# Side-chain swaps in a minibinder against a Microbacterium DUF416 family protein

Target, a DUF416 family protein from Microbacterium: MTIDSFPAYLATLERAIERLPPAARLAFGAWCARRLFAAHADDLPDAAARTAAAEALTFVERRTAADTDEAASIDAVLLRLQTIDVDEIDAVTSSGTGALKLLECLEDALVLSENGDTAFAVACAQCPIDVIDVVMTDDLGLDTRDPTTHIHHPLLSAEIEAQIAELERLQRGNSSPRPAGTIT

Starting binder: MDEFDELYLIFLKLAGEGKLKGKSPSAYAFAWLYVKKHPEEFEGIEDPDELFMKAYEKYLEFQEARR

Every structure and every effect on binding described here was predicted by a model, not measured.

## Helix 2 and the loop before it

The first trial made the binder swaps L7→A and L33→E, and it ranked far worse than the start. L7, in helix 1, had no lasting contact, while L33, in helix 2, lay against target A119 and V122. The model could not place the variant reliably. A carboxylate on that nonpolar patch was a plausible cause, though neither swap was tried alone.

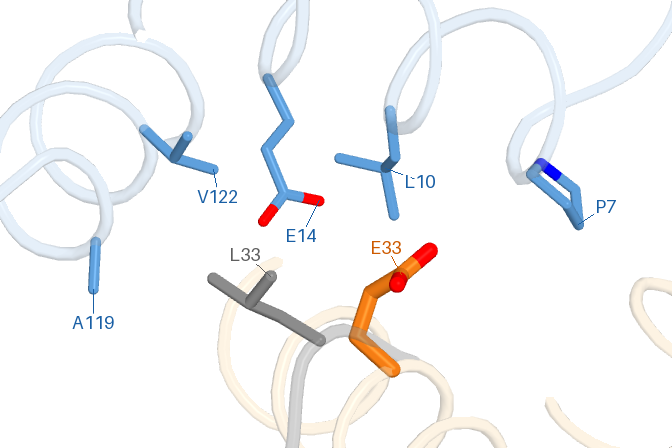
L33→E, with the old side chain gray, the new one orange and target residues, including A119 and V122, blue. The close-ups each come from a single predicted structure, whose polar contacts are dashed; the discussion ignores those that don't recur across predictions.

The second trial, A29→Y with R67→T, was much less likely to bind, by the model. A29 had nestled against target L10 and Q126, and the terminal R67 had touched target Q82. No dependable complex emerged. Tyrosine may have been too large for the alanine's space, but R67→T could have contributed.

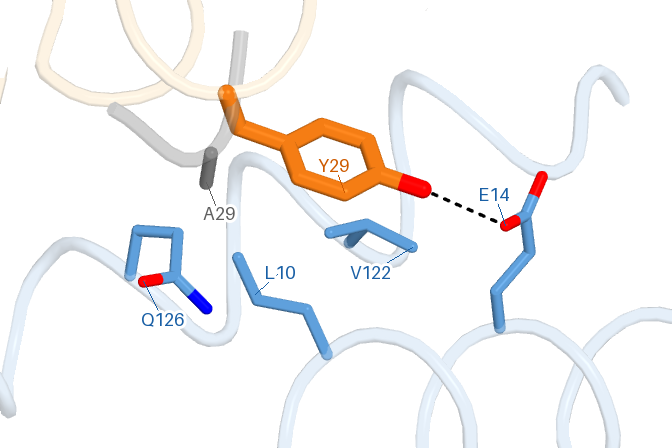
A29→Y with target L10, E14, V122 and Q126.

S24→R, on its own, ranked far worse. This serine, in the loop before helix 2, had only grazed target D130. With the variant's placement uncertain, the contacts offered no explanation.

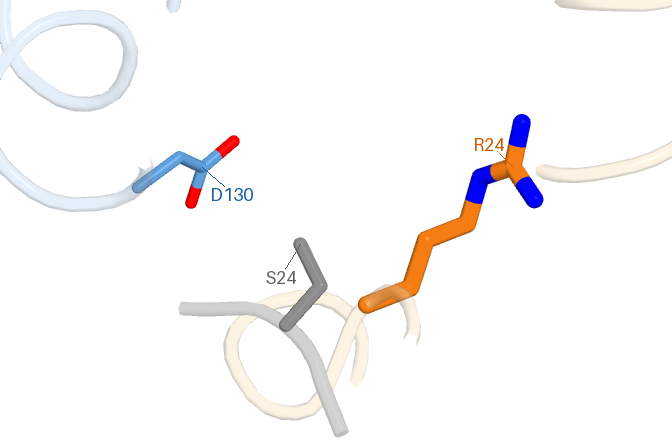
S24→R near target D130, with the variant overlaid on the earlier design's pose.

Pairing S26→K with Q63→A also sent the design far down the ranking, so the start remained the current lead. S26 had hydrogen-bonded to target D130 through both backbone and side chain, whereas Q63, in helix 3, merely brushed target E104. The model found no convincing arrangement. Lysine complements aspartate in charge, but it may have been too long to stand in for a closely fitted hydroxyl.

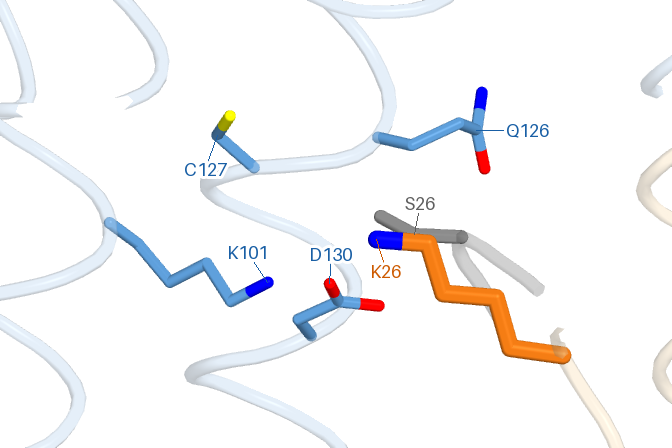
S26→K superimposed on the earlier design's pose, with target K101, Q126, C127 and D130.

## The flanking helices, 1 and 3

With I10→A and L12→R, the ranking stayed about level, and the pair was not kept. Binder position 10 had no steady partner either way. L12 had rested on target R145 and P147. The arginine kept the R145 contact, formed a salt bridge with target D133 and hydrogen-bonded to the backbone of target T144. These polar gains may only have offset the lost nonpolar packing.

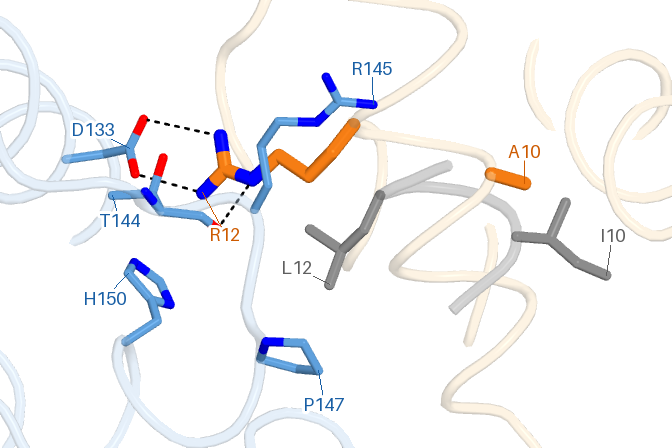
L12→R and I10→A, with target D133, T144, R145, P147 and H150.

The next trial combined I10→A with F62→Y and ranked better, becoming the current lead. F62, in helix 3, had leaned on target F120. Tyrosine preserved that contact and added a hydrogen bond to target D108, while binder L33 lost touch with target V122. The new hydroxyl seemed the likelier source of the gain, since A10 stayed off the interface, but it was never tested separately.

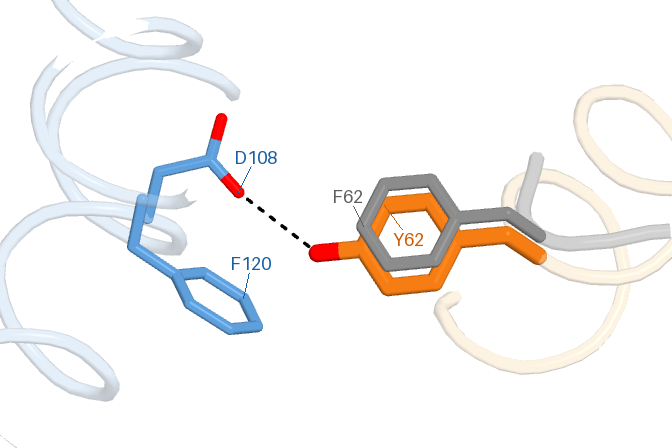
F62→Y with target D108 and F120.

## The loop region and the C-terminus

K23→D made binding more likely, by the model, and was carried forward. The loop lysine had formed a salt bridge with target D133 and a hydrogen bond with target T144. Aspartate engaged target R145 instead, through a salt bridge and a hydrogen bond from its own backbone. Binder A15 also settled against R145, although binder S24 lost a hydrogen bond to target D130. Both charges had a partner within reach, and the arginine was apparently the more useful one.

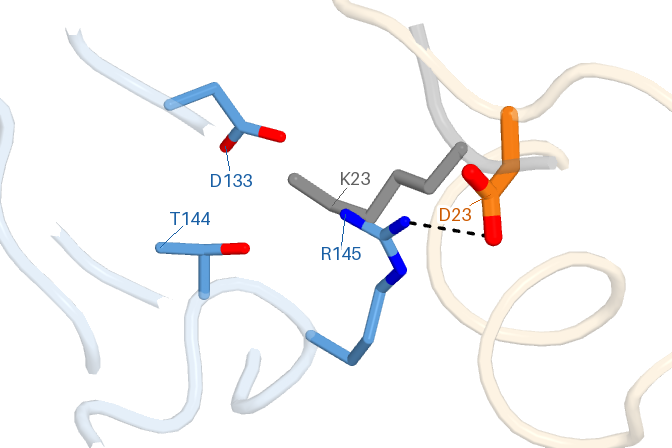
K23→D with target D133, T144 and R145.

Another charge reversal, R67→E, ranked about the same and was set aside. In the current lead, R67 had paired with target E107, whereas glutamate found no stable partner. That terminal salt bridge seemed to be worth little, though a new hydrogen bond from binder R66 to the backbone of target E104 may have compensated.

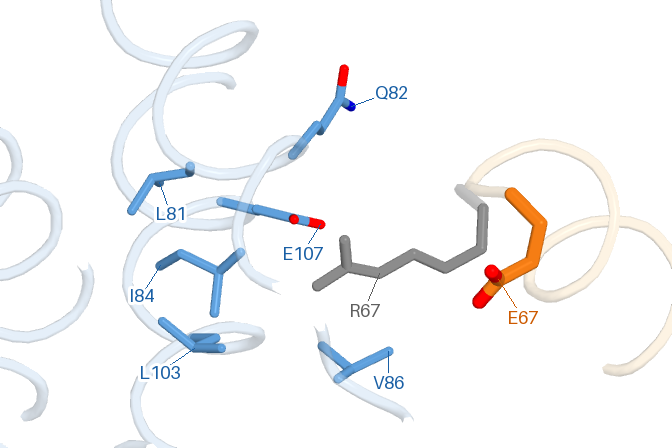
R67→E with target residues including Q82, V86 and E107.

S24→R together with L51→R ranked better, and both swaps entered the current lead. Where serine had scarcely reached target D130, R24 lay along target D130, D133 and V134, with a salt bridge to D133 and a hydrogen bond to target T137. Binder position 51, in helix 3, made no steady contact before or after.

S24→R alone had ranked far worse in the starting design. Perhaps replacing the neighboring K23 with aspartate had removed a repulsion and freed target D133. However, L51→R, I10→A and F62→Y were now present too, so the cause of the reversal remained open.

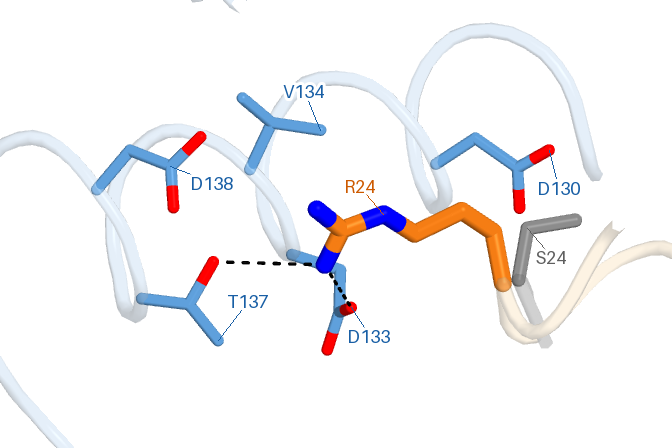
S24→R with target D130, D133, V134, T137 and D138.

The model judged P25→F far less likely to bind. At the start of helix 2, proline had fitted against target F6, I129, D130 and D133. Phenylalanine reached the same residues, and binder K21 and G22 picked up contacts. However, binder L9 came off target P147, L12 came off target R145, and D23 lost its backbone hydrogen bond to R145. The larger ring, or the loss of proline's rigidity, probably shifted the loop and helix 1.

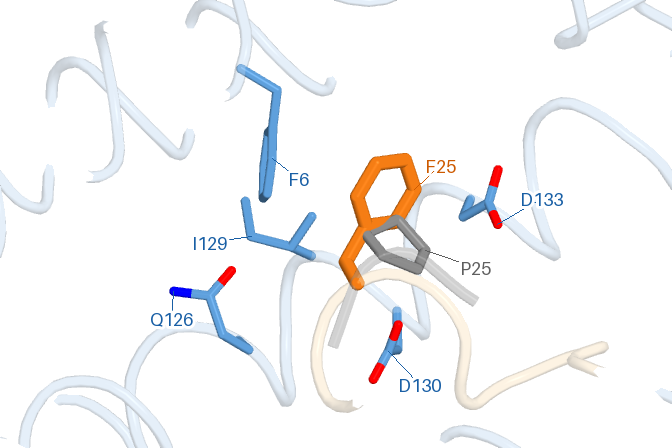
P25→F with target F6, Q126, I129, D130 and D133.

A trial of R24→K with R67→G left the ranking essentially unchanged, and the current lead stood. Lysine still lay against target D130 and V134 but lacked arginine's polar links to target D133 and T137. By then R67 only skimmed target Q82 and V86, so glycine had little to give up.

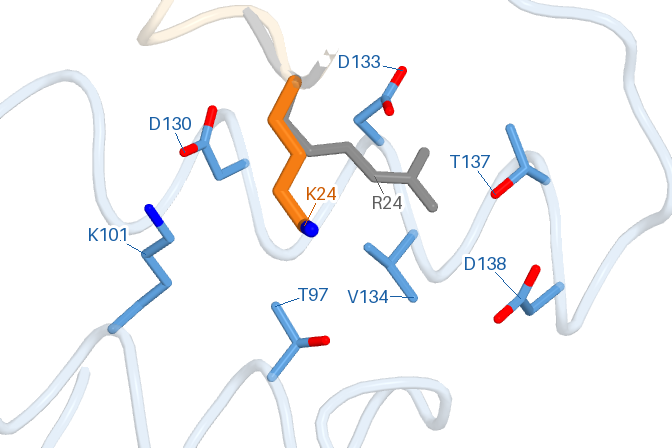
R24→K with target residues including D130, D133, V134 and T137.

## Around the rim of the interface

L12→D plus L33→F ranked worse. D12 stayed against target R145 but lost leucine's contact with target P147, and binder Y8 and L9 lost their holds on target H150 and P147, respectively. F33 spread beyond target A119 to target E14, T118 and V122. Loosening helix 1 may have outweighed that wider contact, although the ring itself could have been unfavorable.

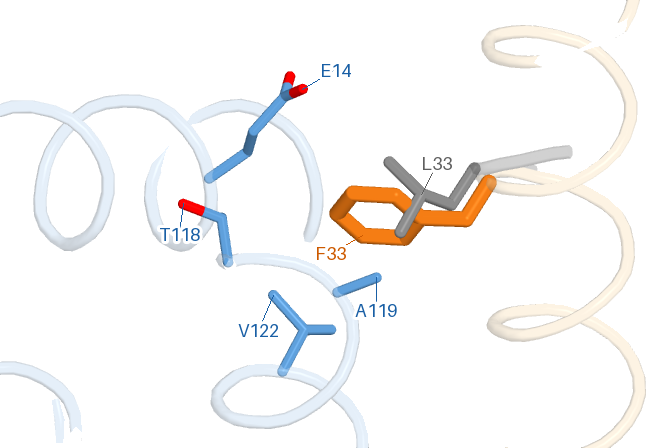
L33→F with target E14, T118, A119 and V122.

Q63→K was about as likely to bind as the current lead, by the model, and was not adopted. Lysine turned a glancing contact with target E104 into a salt bridge, but it also sat near target K101. Attraction and repulsion may have cancelled.

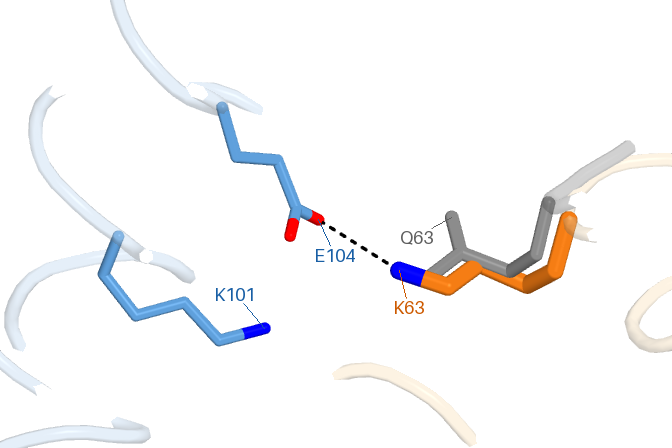
Q63→K with target K101 and E104.

After L9→S the ranking held steady, so the current lead kept its leucine. That helix 1 side chain had touched target P147, and serine did not. The contact appeared dispensable, perhaps because binder Y8 and L12 also covered that proline.

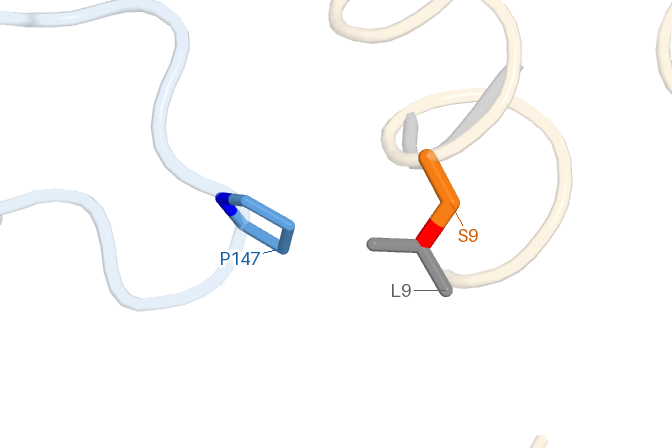
L9→S with target P147.

Tried alone, R24→K ranked on a par with the current lead, which kept arginine. Contact with target D130 and V134 again survived, while the D133 salt bridge and T137 hydrogen bond disappeared, as did the bond from binder Y8 to target H150. This suggested that a long, positive side chain was enough in this background.

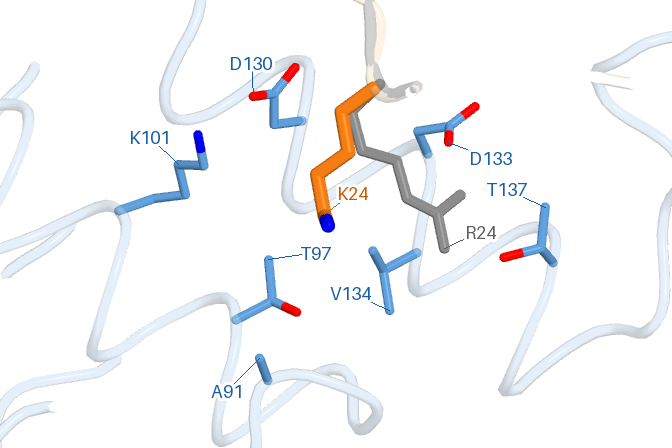
R24→K with target residues including K101, D130, D133 and V134.

K36→R ranked worse and was dropped. Both side chains formed a salt bridge from helix 2 to target E14, so the local contact did not explain the decline. Elsewhere, binder L9 left target P147, S26 left target Q126, and D23 lost its backbone hydrogen bond to target R145. Accommodating the bulkier charged group may have nudged the whole binder.

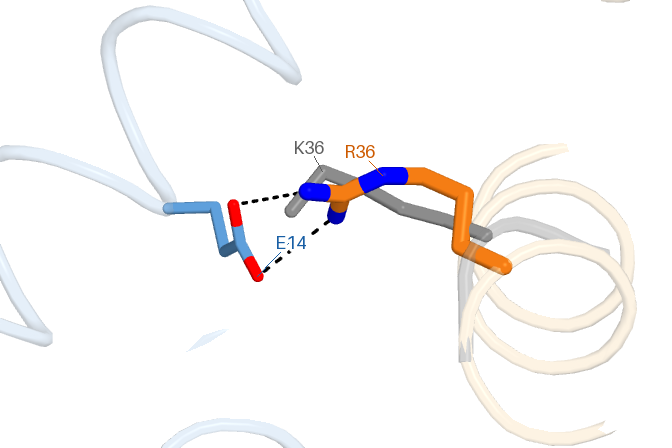
K36→R with target E14.

## The whole interface

The best design carried I10→A, K23→D, S24→R, L51→R and F62→Y. It ranked far better than the start, and the model was confident in its interface.

Its sequence: MDEFDELYLAFLKLAGEGKLKGDRPSAYAFAWLYVKKHPEEFEGIEDPDERFMKAYEKYLEYQEARR

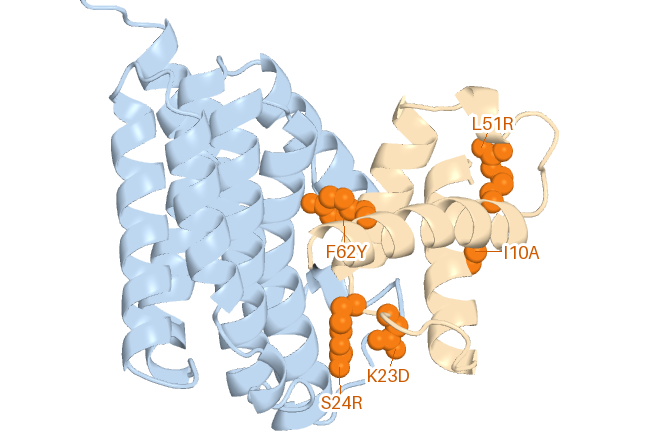
The final complex, with the target pale blue, the binder pale orange and side chains that differ from the start as orange spheres.

The predictions favored a binder whose helix 2 carried the center of the interface with compact residues: P25 against target F6 and I129, S26 hydrogen-bonded to target D130, and A29 against target L10 and Q126. The binder's aromatic Y28 and W32, never varied, covered target F6, P7, L10 and A11. Farther along, nonpolar L33 met target A119, and K36 and K37 paired with target E14.

In the binder's loop, the favored combination was an acidic residue at 23 for target R145 and a long basic one at 24 beside target D130 and V134. On the flanks, binder Y8 and L12 covered target P147, Y62 offered a hydroxyl to target D108, and R66 supplied a positive charge for target E107 and D108. Binder positions 9, 63 and 67 each tolerated a single swap.

The predictions argued against phenylalanine at binder position 25, arginine at 36, and arginine at 24 in the starting background, where lysine sat next door. With less certainty, because these came in pairs, they also disfavored lysine at 26, a large ring at 29, an acid at 12, and glutamate or phenylalanine at 33.